# Side-chain swaps in a minibinder against a Kingella ComF/gntX family protein

The target is a ComF/gntX family protein from Kingella.

Target sequence: MSPLPELLHRWKHLRQTAYHSVFTWLMQHNPPAWLPECDADCVLAMPISRQRRLLRGFNQCDELANWITQRYTIPVLPSKNVIRRHKVAQSTLNRAERQQNIQGIFLPTESVKNRKILIVDDICTTKSTISELASSLHQSGATAVYAWVVACN

Starting binder sequence: MSETEKLLKEAEEAIEKIIDDPEDEEAIVKLYSALSKLPKEALENFAKAQVKEIFSIKGKSDEEKREIVANLMTVVRMIKEDRGEPIVIKLN

All structures and binding outcomes here are computed predictions, and none comes from an experiment.

## 1. Ile87Thr

The loop swap Ile87Thr leaves predicted binding about the same. The starting binder cannot be placed reliably on the target, and the new threonine finds no consistent partner there. The starting sequence remains the working design.

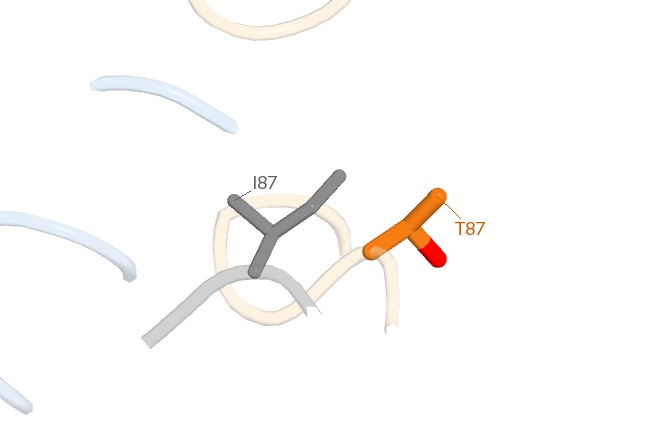
Ile87Thr, with the old binder overlaid on the new pose, the old side chain gray and the new one orange; target residues, blue in close-ups, are too distant to appear here. Throughout, dashed lines are the polar contacts of just the one model drawn; some don't hold up in repeat predictions, and the text doesn't count them.

## 2. Tyr32Phe/Ile87Arg

Tyr32Phe/Ile87Arg is expected to hurt. It removes a hydroxyl from binder helix 2 and puts a positive charge in the loop. Neither this mutant nor the working design has a dependable pose, so contacts cannot explain the loss. Both swaps are dropped.

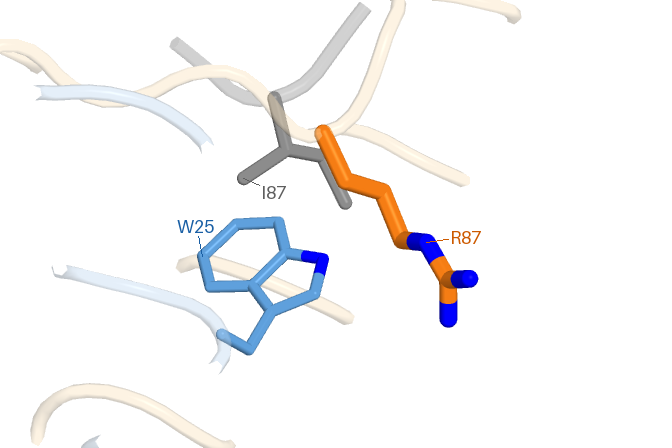
Ile87Arg beside target Trp25, with the old binder overlaid on the new pose.

## 3. Ile28Met/Thr74Ile

Ile28Met/Thr74Ile gives a predicted gain and becomes the working design. The binder, previously of uncertain placement, now sets Met28 of helix 2 against target Leu8 and Trp11. Its Ile74, in helix 4, meets target Trp11, Leu14, Arg15 and Val22. Nonpolar side chains plausibly suit this largely hydrophobic helical surface, though neither swap can be credited alone.

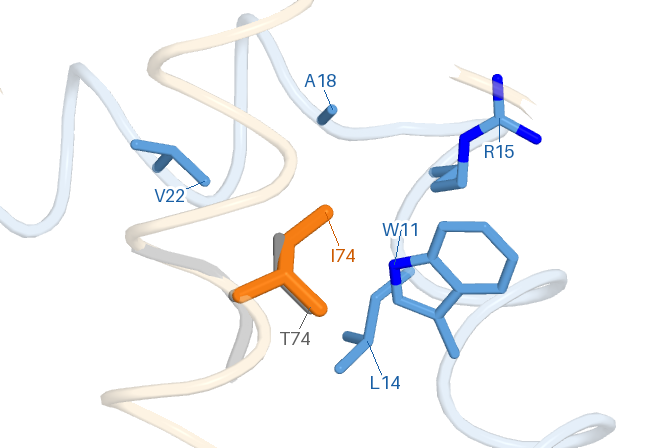
Thr74Ile among target Trp11, Leu14, Arg15, Ala18 and Val22.

## 4. Asp62Leu

Asp62Leu, in helix 4, is predicted to be roughly neutral and is not kept. The aspartate has no stable partner, whereas leucine rests against target Ile123 and Thr125. Elsewhere, binder Glu23 gains a salt bridge to target Arg15, and binder Asn71 loses its hydrogen bond to target Trp11. These changes may offset one another.

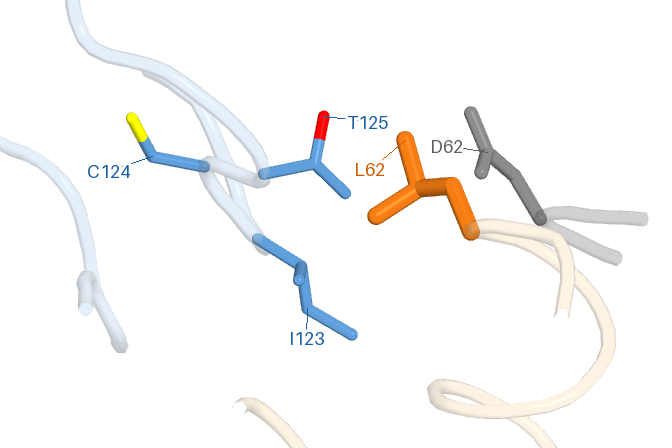
Asp62Leu near target Ile123, Cys124 and Thr125.

## 5. Ile74Val

A predicted loss follows from Ile74Val. Valine, one carbon smaller, still reaches target Trp11 and Leu14 from helix 4 but gives up Arg15 and Val22. Binder Arg77 also leaves target Trp25. The larger isoleucine probably fills this patch better, and it stays.

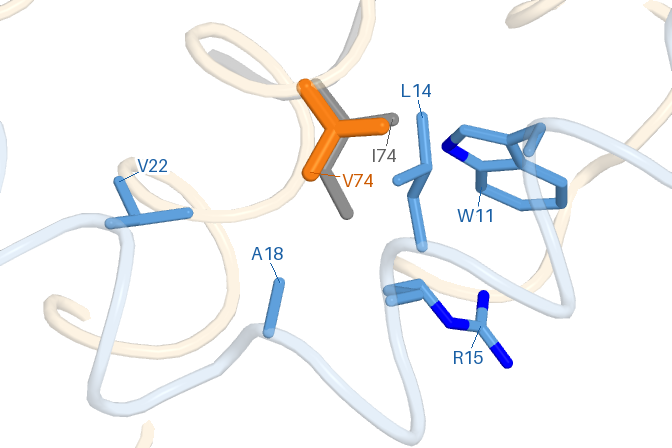
Ile74Val facing target Trp11, Leu14, Arg15, Ala18 and Val22.

## 6. Ala70Gln/Val88Ile

The Ala70Gln/Val88Ile mutant is expected to hurt binding and is set aside. In binder helix 4, Ala70 only grazes target Val22, while glutamine lies against target Tyr19 and hydrogen-bonds to the backbone of Arg15. In the binder loop, Ile88 keeps valine's contact with target His29 and adds Trp25, which binder Arg77 loses. The cost of partly burying a polar amide may outweigh the added contacts, but the two swaps are not separated.

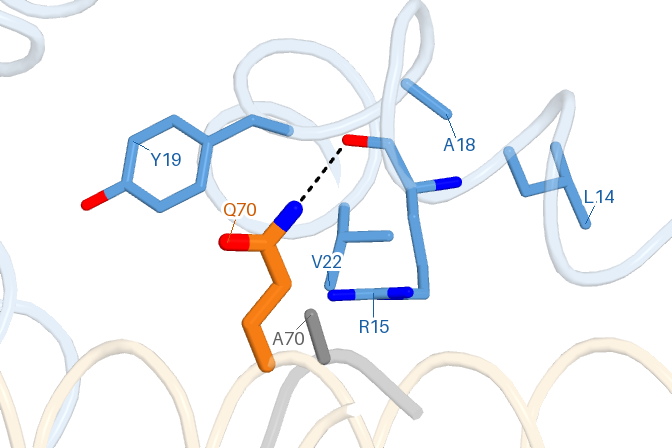
Ala70Gln with target Arg15, Ala18, Tyr19 and Val22.

## 7. Phe55Leu

Phe55Leu, in helix 3, is expected to help and is carried forward. Phenylalanine contacts target Ile123, Cys124 and Cys152; leucine trades Cys124 for Ala151 and Asn153. Neighbouring binder Ser56 gains a hydrogen bond to target Asn153, while more distant contacts shift, including loss of the backbone hydrogen bond from binder Ile87 to target Trp25. A smaller aliphatic side chain may let the helix settle against the target's C-terminal residues.

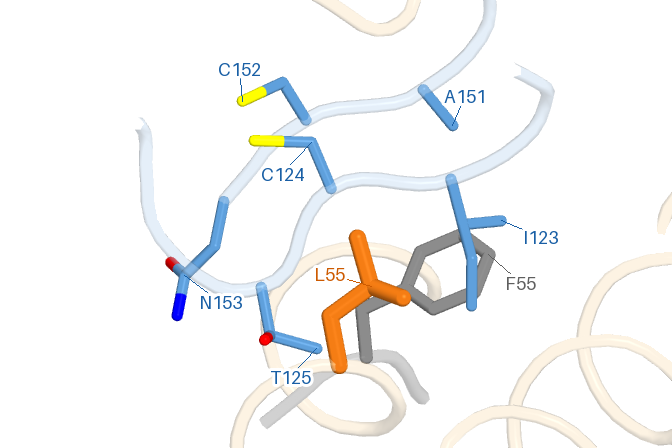
Phe55Leu beside target Ile123, Cys124, Ala151, Cys152 and Asn153.

## 8. Ile87Leu

Ile87Leu brings a predicted gain and joins the working design. Both isomers lie against target Trp25 and His29, but with leucine the loop recovers its backbone hydrogen bond to Trp25. Binder Met73 also reaches that tryptophan. Because size and polarity hardly change, the benefit probably comes from shape, with the branch point now farther from the backbone.

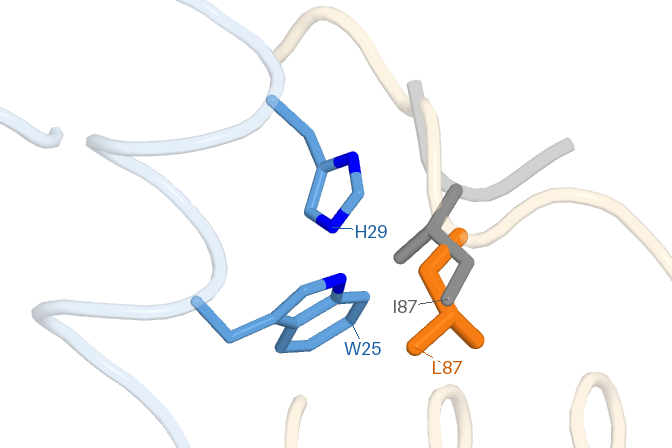
Ile87Leu against target Trp25 and His29.

## 9. Val88Asn

For Val88Asn the prediction is a loss, so valine stays. In the binder loop it only brushes target His29 and Asn30, whereas asparagine makes fuller contact with His29. However, binder Arg77 loses its hydrogen bond to the backbone of target Ser21, which suggests that the cost may arise away from the swapped residue.

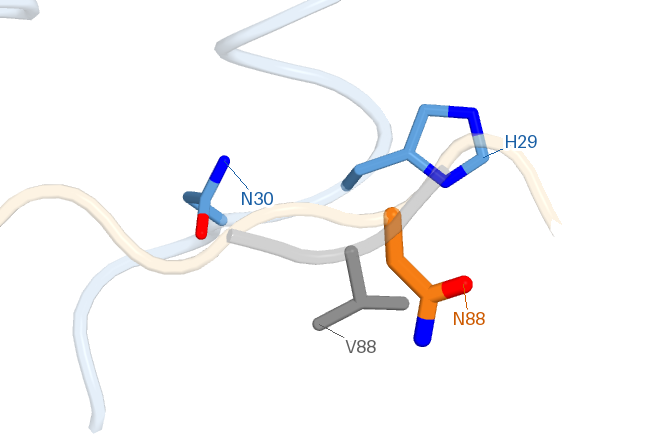
Val88Asn next to target His29 and Asn30.

## 10. Ala47Val/Ala70Met/Val88His

Ala47Val/Ala70Met/Val88His is expected to help, and all three swaps are kept. Binder position 47, in helix 3, has no lasting target contact before or after, and position 88 still only skims target His29 and Asn30. The clearest change is at binder position 70, where alanine scarcely reaches target Val22 but methionine spreads across Ala18, Tyr19, Val22 and Phe23.

Binder Leu91 also gains a backbone-to-backbone hydrogen bond with target Cys152, as binder Asn92 loses its bond to that residue. Filling the hydrophobic patch with a flexible nonpolar chain is a plausible source of the gain, although no mutant isolates it.

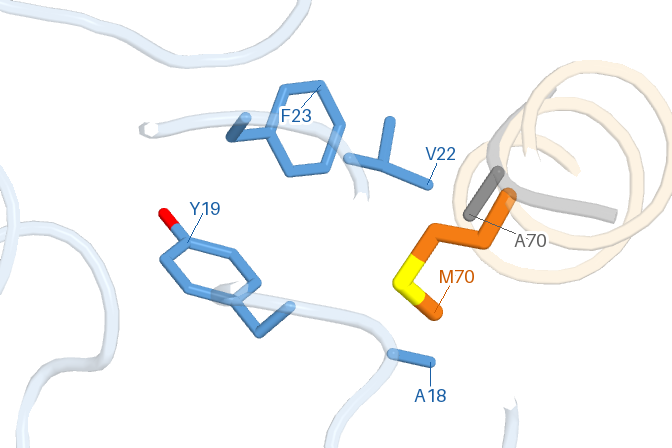
Ala70Met among target Ala18, Tyr19, Val22 and Phe23.

## 11. Asp82Glu/Leu87Arg

Asp82Glu/Leu87Arg produces a large predicted loss and is discarded. In binder helix 4, Asp82 forms a salt bridge with target Arg10; the longer glutamate instead hydrogen-bonds to the backbone of target Met1. Binder Leu87 rests on target Trp25, while arginine finds no settled contact. Binder Met70 also loses target Ala18 and Val22. Giving up both a charge pair and nonpolar packing probably explains the result, with each swap's share unknown.

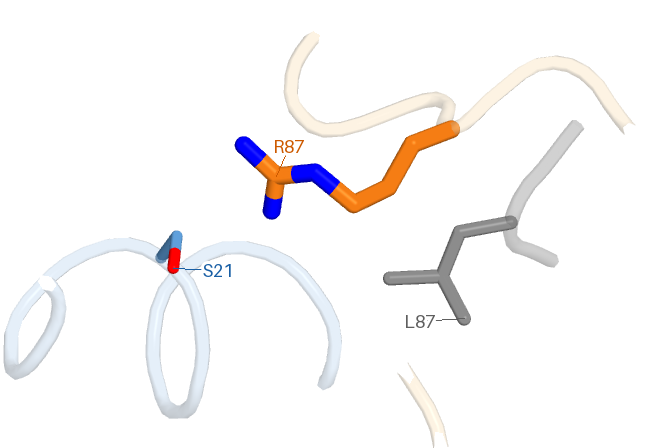
Leu87Arg near target Ser21, with the old binder overlaid on the new pose.

## 12. Leu87Trp

Leu87Trp is expected to hurt, and the working design retains leucine. Tryptophan extends this loop position's contact from target Trp25 to Leu26 and His29 as well. Yet binder Ser56 loses its hydrogen bond to target Asn153, and binder Met70 parts from target Val22. The bulky ring may be accommodated at the expense of fit elsewhere.

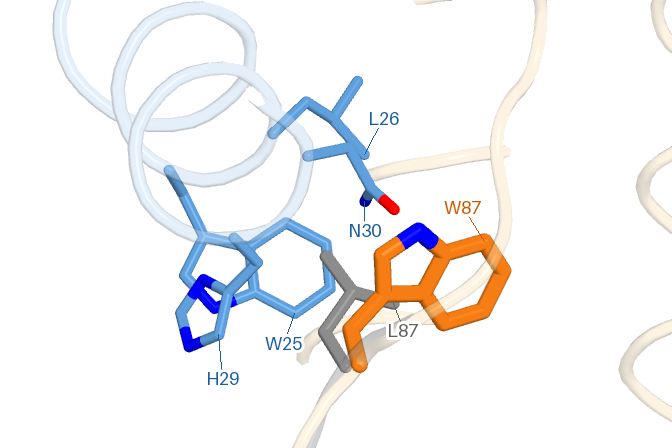
Leu87Trp with target Trp25, Leu26, His29 and Asn30.

## 13. Pro22Gln/Arg66Leu/Leu91Ile

A large predicted loss accompanies Pro22Gln/Arg66Leu/Leu91Ile, and none of the swaps is kept. Binder loop position 22 stays at the fringe of target Trp11 and Arg15. In binder helix 4, Arg66 lies along target Tyr19, Phe23, Asp122 and Ile123 and forms a salt bridge with Asp122, despite the nearby positive charge of target Arg56. Leucine retains only Phe23 and Ile123.

In the binder's terminal loop, Ile91 loses leucine's packing against target Leu26 and Ala151 and its backbone bond with Cys152. The changes at either 66 or 91 could account for much of the loss.

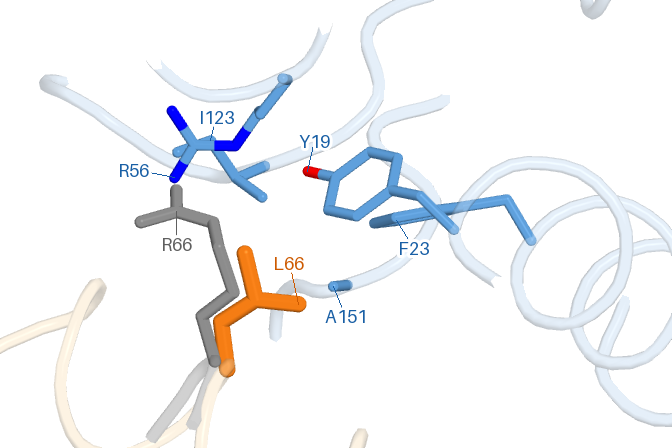
Arg66Leu among target Tyr19, Phe23, Arg56 and Ile123, with the old binder overlaid on the new pose.

## 14. Leu55His/Leu91Ile

Leu55His/Leu91Ile is expected to hurt severely and is dropped. In binder helix 3, histidine keeps target Ile123 and hydrogen-bonds to the backbone of Cys124, but forfeits Ala151, Cys152 and Asn153. Binder Ile91 again lacks leucine's packing and backbone bond, making only glancing contacts. Hydrogen bonds from binder Ser56 to target Asn153 and from binder Asn92 to target Val149 also disappear.

Both mutants containing Leu91Ile fare badly. Branching next to the backbone may disturb the pairing of this loop with the target, though the swap is never tested alone.

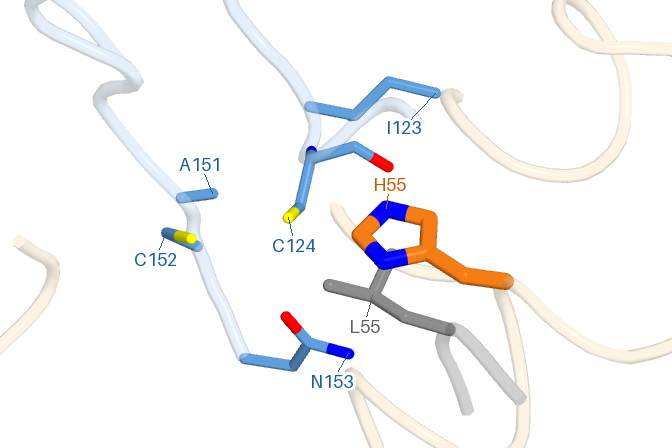
Leu55His beside target Ile123, Cys124, Ala151, Cys152 and Asn153.

## 15. Glu16Asp/Glu25Pro

Glu16Asp/Glu25Pro yields a predicted gain and is carried forward. Binder position 16, in helix 1, has no regular target partner in either form. In binder helix 2, Glu25 touches target Leu8 and Trp11 and forms a salt bridge with Lys12, whereas proline keeps only Trp11. Elsewhere, binder Asp62 gains a hydrogen bond to target Thr125, and binder Arg66 is no longer close to target Arg56. The local contacts do not explain the gain; a small shift in the binder's seating may contribute.

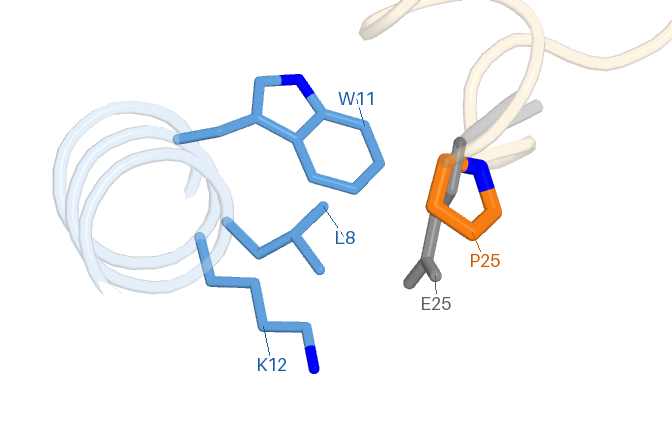
Glu25Pro near target Leu8, Trp11 and Lys12.

## Final design

The best design is mutant 15, which differs from the start by Glu16Asp/Glu25Pro/Ile28Met/Ala47Val/Phe55Leu/Ala70Met/Thr74Ile/Ile87Leu/Val88His. It shows a large predicted gain over the starting binder, and its interface is modelled with confidence.

Final binder sequence: MSETEKLLKEAEEAIDKIIDDPEDPEAMVKLYSALSKLPKEALENFVKAQVKEILSIKGKSDEEKREIVMNLMIVVRMIKEDRGEPLHIKLN

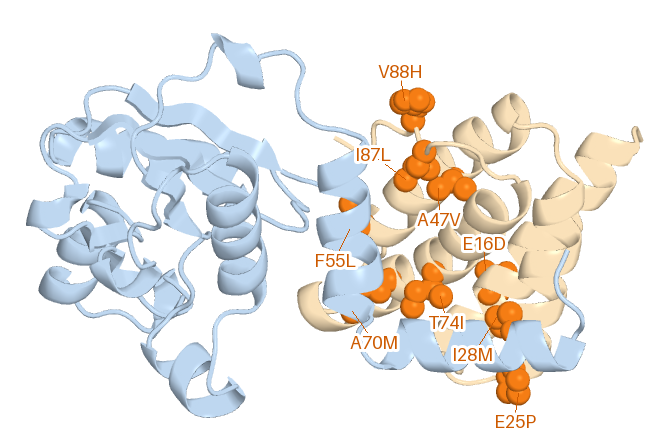
The final complex, with the target pale blue, the binder pale orange and side chains that differ from the start as orange spheres.

## What the predictions favor

The predictions favor nonpolar side chains of well-matched size along the target's N-terminal helices. Binder Met28 covers target Leu7, Leu8 and Trp11, with binder Met78 on the same patch. Binder Ile74 meets target Leu14, Arg15 and Ala18, and binder Met70 spans target Ala18, Tyr19, Val22 and Phe23.

Leucine is preferred at binder position 87, against target Trp25, Leu26 and His29, and at position 55, against target Ile123 and the C-terminal residues. Single swaps support these two choices and Ile74. Binder Leu91, whose backbone pairs with target Cys152, also appears worth preserving, although its support, like that for Met28 and Met70, comes from combined swaps.

Around this core, the modelled interface uses complementary charges: binder Arg66 with target Asp122, binder Glu63 with target Arg56, and binder Glu81 and Asp82 with target Arg10. Binder Ser56 adds a hydrogen bond to target Asn153.

In the binder, the predictions disfavor shrinking position 74 to valine, large aromatic rings at 55 or 87, and asparagine at 88. Combined swaps also caution against His55, Leu66, Gln70, Glu82, Arg87 and Ile91. Extra contact at one position often brings no predicted benefit when packing or hydrogen bonds are lost elsewhere.